Our target is a DUF58 domain-containing protein from Paenibacillaceae, and the chain we use may be only one domain of it.

Target sequence: MSLHGALLIAAAAAAGQGLLFSRFNLRRLTYERRWSTRTCYPGEEIELVESIENRKALPVPWLRLESLLHGSLQFRRQFNLQVSGGEHYQNHRSFFSLMPFTRIIRRHKVVPLKRGCYRLSSASLTAGDVLGLLHTTRQLELGAELLVYPEPLPAGALDRPGQHFQGDLTVRRWMIDDPFLTAGTREYQAGDPLRRVNWMASARTGSLQVHRHEYTAERRLMVYLNVEDHEGMWDQVNRPQLIEWGISAAAELFRQAAEAGMEAGFGSNAGSVDSPKTPTRTGLQGGAGQHEALLDTLARLVLELSIPFDAFLEEEADRLQDGPRLDILLITAFVSAKMAGPLDRLRSQGHTVDLLTIPSEEDVSL

The binder is a 78-residue miniprotein, and this is where it starts.

Starting binder: DDYDDDYEYVGILSGEDGDYEVYVNKNEDDYLENFRKIYLKLFKKAVKKGMSQKDLYIFSISYLFLLFFYLIKKFLRR

The predicted pose of the binder on its target:
């Protein structure tokens, strides 16, 4: 065999294998990504689970995965950081080979550091041939979403009288009282659920006793959060730690409202991940499903101004004027003269309106 | 979620990015059943003896050579 003939055969073999893999490399190749949980709190360790599967008889000799993740997600490895839109991102890059009909699963330990809604927008999957001559790339749209709930406030952060609350605060009263302890007990009556029986009191008195829950007033909590950290805010939150404290305060209030059996709802002039230029609103409902929905809503908030808070309150006054009486709590870093009109309207409609002022910057380290 | 129980756990591969769990499909729908059985046995042994992710690239090349010669041998026996 001549040297020229040998070189032609080698070139044909190299081209042939290159064409084979470029045609088939990404066929029947799947990549999936999921979080180990749907929700978590900041500082909790969770897993990002990746699954790559080759469903064909042809091996994938060389495969590269590239993806971009938010910088507030703490991994055990150090990654290259990128900045986009004032946010830090990390570029994850992995290489591997896949045998025929093989699935590979890898689990990354992750600690989210900040509240938010973290989505993977895309990832790119590049496969090469044995010799590295030809590459094929596929973009993947990934739907993995993680909700990181607001950081819990320290115990008792909302319990200090007069520090944060103003006015005649109906909300503050129920926050510190257990309805069952306040109401005492009464004799069992037909129709009382057995789960409400106070067995200690029943044993002491010699007759069935039930917890006496005071249901004399409809208790409906509406929490409104002002995303503005100062009066005259144009477009950017300058002190996000203040607003994050307000979000954590709302979460604590919703926890207490759920324990008290109250209906609760949320509104804000902050947008959400899906609608950053539109005010955020939830329904007013009770129960564990509503509590979860409220926390999900708080996780999805973005610190972007949709409309000024006074305008938001005017919209709420219009929306609520024919509705049931609410206990309204405003969470705000400041009070402006522009808010007086809408607050007076809400009070004239029969609502209780209280203010929770966000503490100074040194007290809101979140 | 329903994980597909068509897959068999084989072992762990080490790589630069961390460890990978390896699974192999128990169900085969090809004319290469005898070749795959022999190859799967070799692959399982290699993983258990401490195959790395880098070694898997070399193993994939070996698979291609063995498959090529198997097909040629099968063709010539006709």
């Amino acid at each position: 065999m001549s040297l020229h003939g040998a070189l032609l055969i080698a070139a044909a073999a190299a081209a042939g294998q290159g064409l084979l893999f470029s045609r088939f490399n990404l066929r029947r190749l799947t990549y999936e990504r999921r979080w180990s949980t749907r929700t978590c709190y900041p500082g909790e360790e969770i897993e990002l689970v990746e699954s790559i599967e080759n469903r064909k008889a042809l091996p994938v000799p060389w495969l590269r995965l590239e993806s971009l993740l938010h910088g507030s997600l703490q991994f055990r490895r150090q990654f290259n950081l990128q900045v986009s839109g004032g946010e830090h991102y990390q570029n994850h890059r992995s290489f591997f080979s896949l045998m025929p009909f093989t699935r590979i699963i890898r689990r990354h330990k992750v600690v989210p550091l900040k509240r938010g809604c973290y989505r993977l927008s895309s990832a790119s999957l590049t496969a090469g041939d044995v010799l590295g001559l030809l590459h094929t790339t596929r973009q993947l749209e990934l739907g993995a979403e993680l909700l990181v709930y607001p950081e819990p406030l320290p115990a008792g952060a909302l319990d200090r009288p007069g520090q944060h609350f103003q006015g005649d605060l109906t909300v503050r009263r129920w926050m510190i009282d257990d309805p069952f302890l306040t109401a005492g007990t009464r004799e069992y009556q037909a129709g009382d659920p057995l789960r409400r029986v106070n067995w200690m009191a029943s044993a002491r008195t010699g007759s069935l006793q039930v917890h006496r829950h005071e249901y004399t007033a409809e208790r409906r909590l509406m929490v409104y959060l002002n995303v503005e950290d100062h009066e005259g805010m144009w477009d950017q939150v300058n002190r996000p730690q203040l607003i994050e404290w307000g979000i954590s305060a709302a979460a604590e209030l919703f926890r207490q409202a759920a324990e008290a059996g109250m209906e609760a709802g949320f509104g804000s002039n902050a947008g959400s991940v899906d609608s950053p230029k539109t005010p955020t609103r939830t329904g007013l409902q009770g129960g564990a499903g509503q509590h979860e929905a409220l926390l999900d809503t708080l996780a999805r908030l973005v610190l972007e101004l949709s409309i000024p808070f006074d305008a938001f309150l005017e919209e709420e006054a219009d929306r609520l004027q024919d509705g049931p009486r609410l206990d309204i709590l405003l969470i705000t870093a400041f009070v402006s003269a522009k808010m007086a009109g809408p607050l007076d309207r809400l009070r004239s409609q029969g609502h209780t309106v209280d203010l929770l002022t966000i503490p100074s910057e040194e007290d809101v380290s979140l | 979620d329903d994980y597909d129980d068509d897959y068999e756990y084989v072992g762990i591969l080490s790589g630069e990015d961390g460890d990978y769990e390896v699974y192999v499909n128990k169900n085969e729908d090809d004319y290469l059943e005898n070749f795959r059985k022999i190859y799967l046995k070799l692959f399982k042994k290699a993983v258990k003896k401490g195959m790395s992710q880098k070694d898997l690239y070399i193993f994939s090349i070996s698979y291609l050579f063995l498959l090529f010669f198997y097909l040629i041998k099968k063709f010539l026996r006709r």

Every structure here is a model, and every effect on binding comes from a computed interface score, not an experiment. Whether any of these designs really binds is unknown.

Now the site. The target offers a helix with A13, Q17, L20 and F21, a proline-rich loop from A57 to P61, and a second loop, S97 to P100, with M99 in it. Alongside run strands carrying F95, F96 and F101 and a set of arginines, R103, R106 and R107. So it is greasy in some places and strongly positive in others.

The starting binder meets the strands with its own strand 2, where the backbones of E21, Y23 and N25 hydrogen-bond to the backbones of I105, R103 and F101. Its D17 and E21 form salt bridges with R106 and R107. Its helix 2 lies against the two loops, using residues such as L56, Y57, F59, Y63 and L64. Each design below is compared with the running best, the best version so far.

## Design 1: E28P and N34D

Two substitutions in the binder. E28 sits in the loop after strand 2, and N34 is in helix 1. Neither has a steady contact with the target beforehand.

So here's the deal with the E28P and N34D variant: it is predicted to bind the target better, and it becomes the running best. P28 now rests against the target's F101, while D34 still touches nothing. Elsewhere, the binder's D4 forms a salt bridge with R103, and Y57 reaches W62. A plausible reason is that a nonpolar side chain suits F101 better than a charged one, though the two substitutions were not separated.

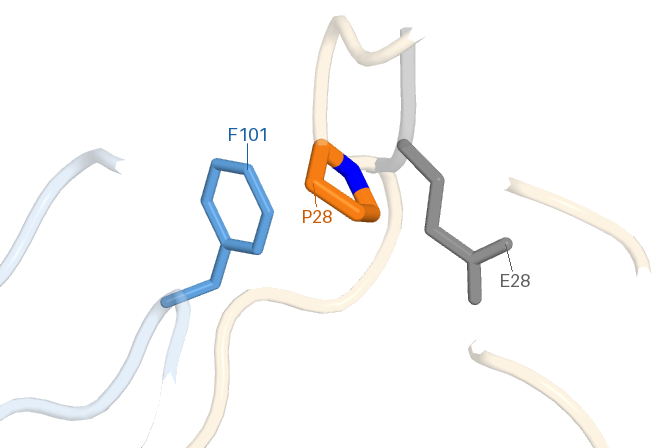
Close-up of E28P beside the target's F101, with the old side chain in gray, the new one in orange and the target in blue. These views use one predicted model apiece and draw its polar contacts as dashes; some don't hold up in repeat predictions, and the text doesn't count them.

## Design 2: S60T and L66K

Both positions are in helix 2. S60 makes only slight contact with P59, P61 and M99 in the target's loops. L66 has no steady contact.

S60T with L66K in the binder: expected to strengthen binding to the target. This pair is carried forward. T60 now sits firmly against P59 and S97, perhaps because threonine's extra methyl group gives the proline loop more to lean on. K66 still touches nothing on the target, so the contacts can't tell us what it contributes, if anything.

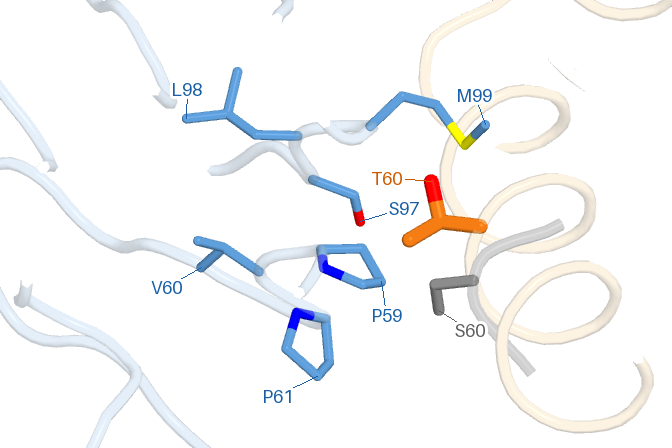
Close-up of S60T near the target's P59, V60, P61, S97, L98 and M99.

## Design 3: D17F and F59L

D17 is in the loop before strand 2. In the running best it forms salt bridges with R77 and R106 and hydrogen-bonds to S94. F59, in helix 2, packs against M99.

Should D17F and F59L be made, recognition of the target is predicted to deteriorate badly. The running best stays as it was. F17 lies against R77 and F79, and L59 has only a faint contact with M99. Y23 also loses its packing on R103. A large greasy ring probably suits this arginine-lined spot poorly, but F59L came along with it, so the blame can't be assigned.

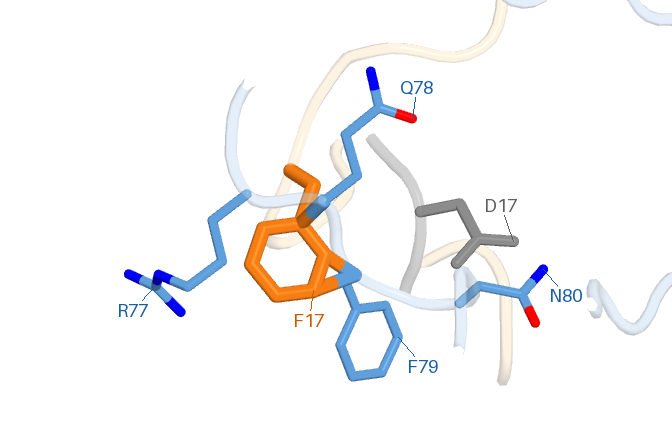
Close-up of D17F near the target's R77, Q78, F79 and N80, with the old binder laid onto the new pose.

## Design 4: E21P and R36F

E21 is in strand 2. Its backbone hydrogen-bonds to the backbone of I105, and its side chain forms a salt bridge with R107. R36, in helix 1, packs on F101.

Our model estimated that E21P together with R36F diminished binding, so neither is kept. P21 holds on to the backbone hydrogen bond and the packing on I105, but the salt bridge is gone. F36 touches both P100 and F101, more than R36 did. Proline has no charge to offer R107, which may be part of the cost. The pair leaves that unproven.

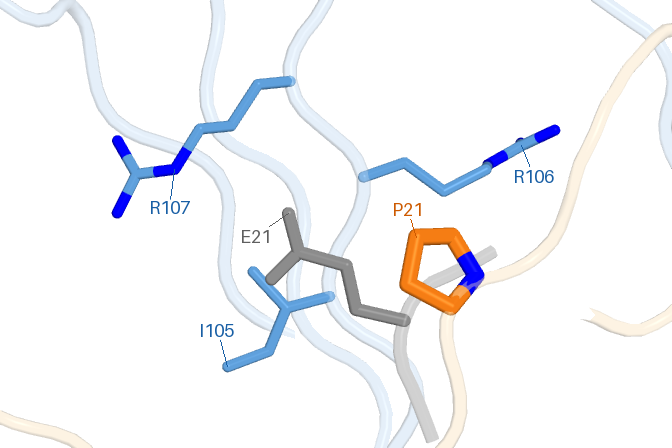
Close-up of E21P near the target's I105, R106 and R107.

## Design 5: Q53D and T60Q

Both are in helix 2. The side chain of Q53 hydrogen-bonds to the backbone of F95. T60 packs on P59 and S97.

It is binding to the target that is assessed for the Q53D and T60Q variant, and the variant is predicted to bind less strongly than the running best. It is set aside. D53 has no steady contact at all. Q60 does well on paper, with side-chain hydrogen bonds to the backbones of V60 and L98. Meanwhile D17 loses its salt bridge with R106. The shorter, charged D53 may simply fail to replace glutamine's hydrogen bond, though that is one change among several.

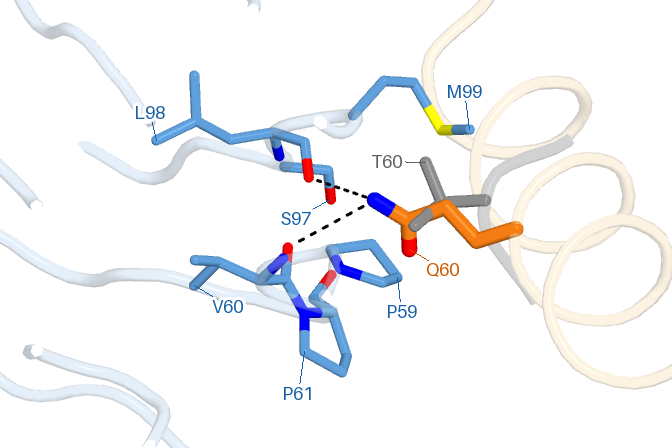
Close-up of T60Q near the target's P59, V60, P61, S97, L98 and M99.

## Design 6: Q53E and Y63F

Q53 again, with the same hydrogen bond to F95. Its partner this time is Y63, also in helix 2, which packs on P59, M99 and P100.

Against the target, Q53E with Y63F makes for a worse binder, by prediction, and the running best stands. E53 is left with a glancing contact to F95 and no hydrogen bond. F63 packs on the same three residues as the tyrosine did. The lost hydrogen bond at 53 is again the likelier cost, but a contribution from the missing hydroxyl at 63 can't be excluded.

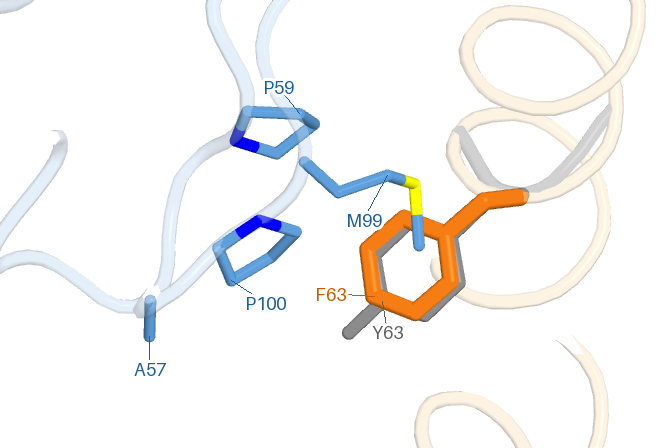
Close-up of Y63F near the target's A57, P59, M99 and P100.

## Design 7: Y20M and T60V

Y20, in strand 2, packs on F96, I104 and R106 and hydrogen-bonds to R106. T60 packs on P59 and S97.

So here's the deal with the Y20M and T60V variant: it is predicted to bind the target about the same, and it is not carried forward. M20 packs on the same three residues but can't make the hydrogen bond. V60 packs on P59 and M99. Both replacements are nonpolar and keep good packing, which probably explains why so little changes.

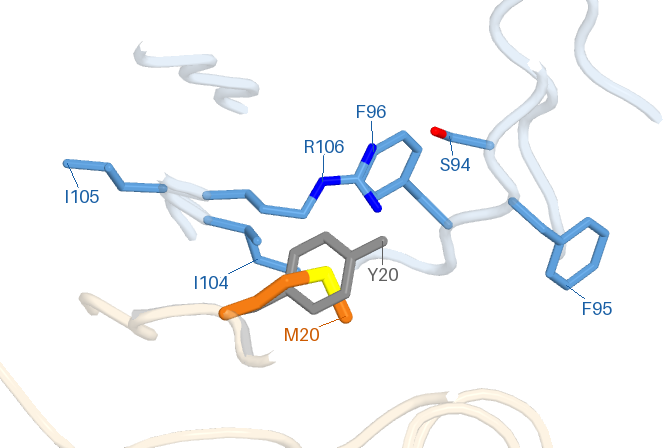
Close-up of Y20M near the target's S94, F95, F96, I104, I105 and R106.

## Design 8: P28A, R36E and L64Q

Three substitutions at once. P28 packs on F101, and so does R36. L64, in helix 2, packs on F21 and P59.

P28A, R36E and L64Q in the binder: modelled as strengthening binding to the target. All three are carried forward. A28 still packs on F101. E36 has only a slight contact with A57. Q64 keeps F21 and P59 and adds P61, while L32 now reaches A57 and F101. There are losses too, including the hydrogen bonds from D17 to S94 and from Y20 to R106. The contacts don't single out a cause, and no one substitution can take the credit.

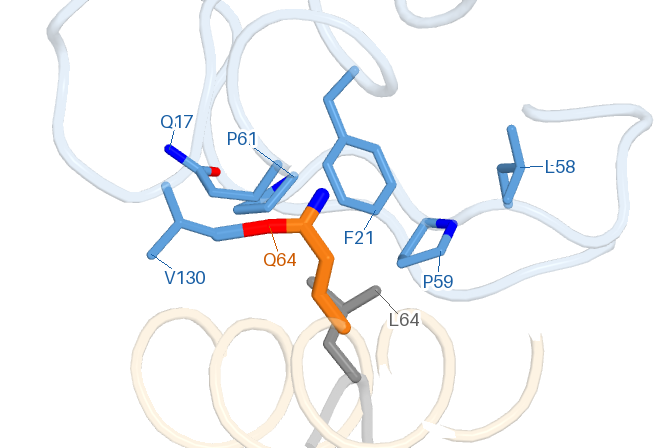
Close-up of L64Q near the target's Q17, F21, L58, P59, P61 and V130.

## Design 9: Y57F and T60Q

Y57, in helix 2, packs on P61 and W62. T60 now packs on P59, P61 and M99.

Should Y57F and T60Q be made, recognition of the target is expected to continue unaltered. The running best stays. F57 only grazes P61. Q60 swaps packing for hydrogen bonds, to S97 and to the backbones of V60 and L98. Polar contacts gained may be offsetting packing lost.

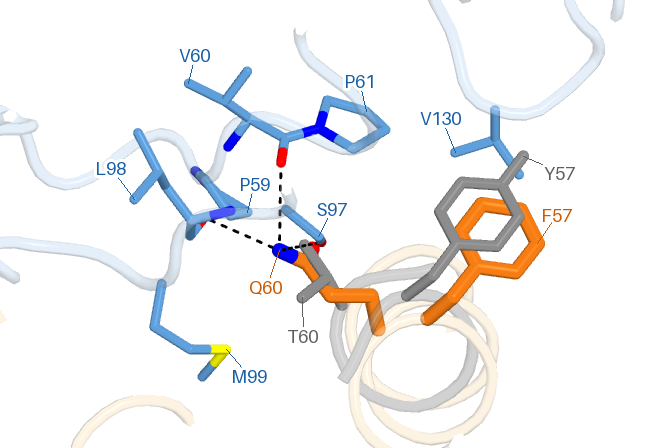
Close-up of Y57F and T60Q near the target's P59, V60, P61, S97, L98, M99 and V130.

## Design 10: D17G and L56V

D17 packs on S94 and pairs with R106. L56, in helix 2, packs on S97.

Our model estimated that D17G with L56V did not change binding, and neither is kept. G17 barely meets Q78 and F79, and the salt bridge is gone. V56 still packs on S97, and Y20 gains hydrogen bonds to N80 and R106. So losing the charge at 17 doesn't by itself explain the poor showing of D17F. Glycine, unlike phenylalanine, adds no bulk here.

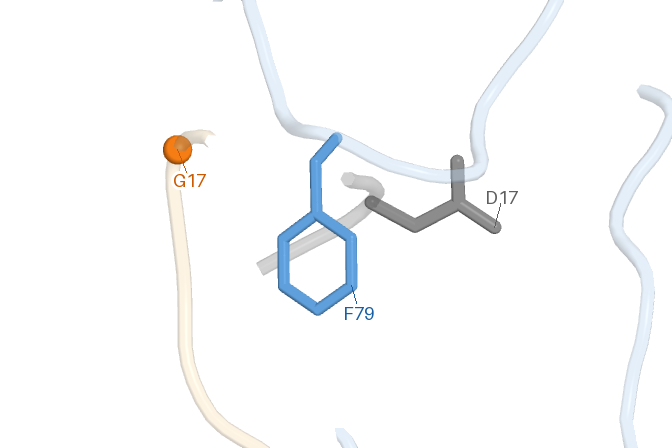
Close-up of D17G near the target's F79, with the old binder laid onto the new pose.

## Design 11: E21P and Q64L

E21 has its backbone hydrogen bond to I105 and its salt bridge with R107. Q64 packs on F21, P59 and P61.

It is binding to the target that is assessed for the E21P and Q64L variant, and the variant is predicted to bind as strongly as the running best. It isn't adopted. P21 keeps the backbone hydrogen bond and loses the salt bridge, as before. L64 packs on the same three residues as Q64. Leucine is nonpolar, like much of this surface, and that may help it hold its place.

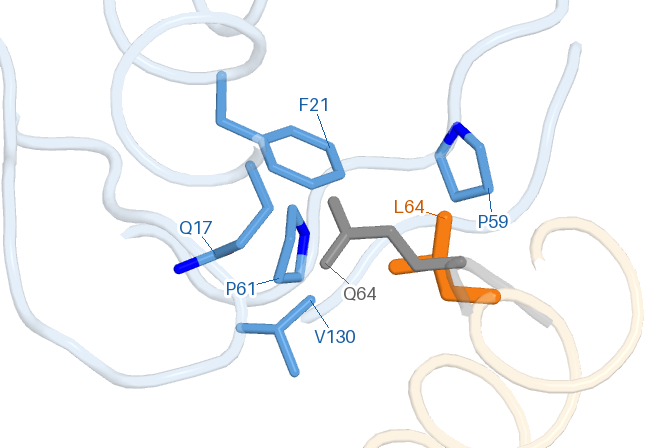
Close-up of Q64L near the target's Q17, F21, P59, P61 and V130.

## Design 12: Y57F and F59W

Y57 packs on P61 and W62, and F59 packs on M99.

Against the target, Y57F with F59W makes for an unchanged binder, as far as the model can tell. The running best stays. F57 keeps P61 but not W62, and W59 has only a weak contact with M99. Both positions remain aromatic, which may be why the swap is tolerated.

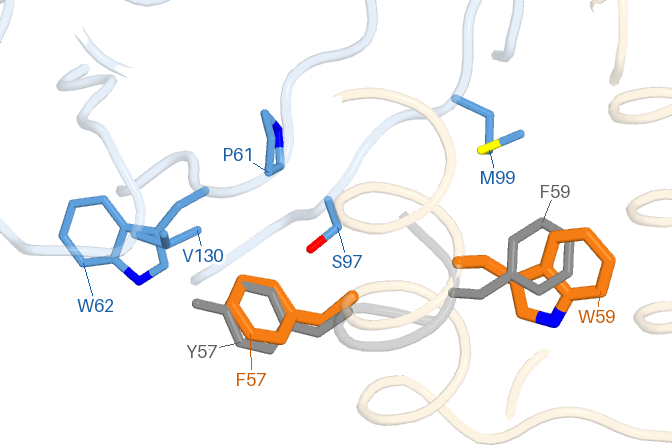
Close-up of Y57F and F59W near the target's P61, W62, S97, M99 and V130.

## Design 13: V24L and Q64R

V24, in strand 2, barely meets F101 and T102. Q64 packs on F21, P59 and P61.

So here's the deal with the V24L and Q64R variant: its predicted binding is about the same, so the running best is kept. L24 adds only a faint touch on P100. R64 looks busy, with hydrogen bonds to the target's Q17 and N25 and to the backbone of P59, plus wider packing. The contacts don't explain why that brings no gain.

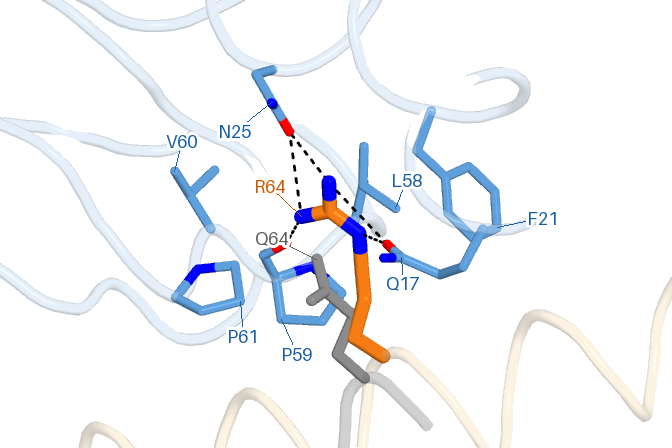
Close-up of Q64R near the target's Q17, F21, N25, L58, P59, V60 and P61.

## Where we end up

The overall best is design 8, which is predicted to be far better than the start. It carries E28A, N34D, R36E, S60T, L64Q and L66K.

Final binder: DDYDDDYEYVGILSGEDGDYEVYVNKNADDYLEDFEKIYLKLFKKAVKKGMSQKDLYIFTISYQFKLFFYLIKKFLRR

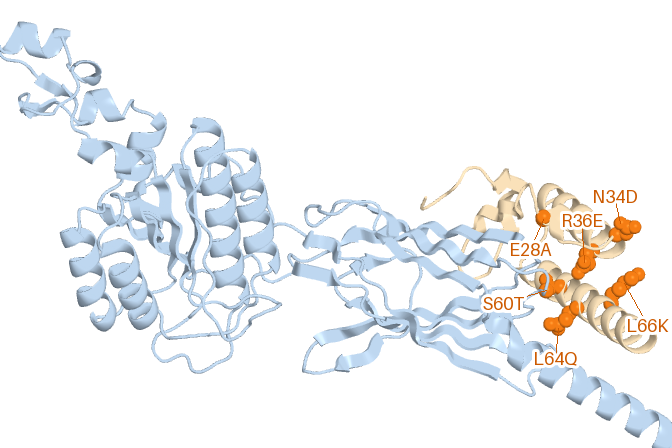
The whole final complex, with the target in pale blue, the binder in pale orange and the side chains that differ from the start as orange spheres.

## What this target wants

The predictions favor a binder that treats the site as two surfaces. Against the strands, the backbones of 21, 23 and 25 pair with I105, R103 and F101. Acids at 4, 17 and 21 suit the arginines, although designs without the acid at 17 or 21 can still hold level. Phenylalanine at 17 is best avoided, with the caution that it was only tried alongside F59L. Position 20 wants a sizeable side chain that packs, whether tyrosine or methionine.

Against the loops, helix 2 does the work. Keep glutamine at 53: both acids tried there lose its hydrogen bond to F95, and both designs fare worse, though each had a companion. Keep aromatics at 57, 59 and 63, where 57 seems to manage without its hydroxyl. Threonine serves well at 60, and valine or glutamine can stand in, at least in some company. Position 64 accepts glutamine, leucine or arginine, so extra hydrogen bonds there are no promise of gain. Finally, a small nonpolar residue at 28 suits F101, as both proline and alanine suggest.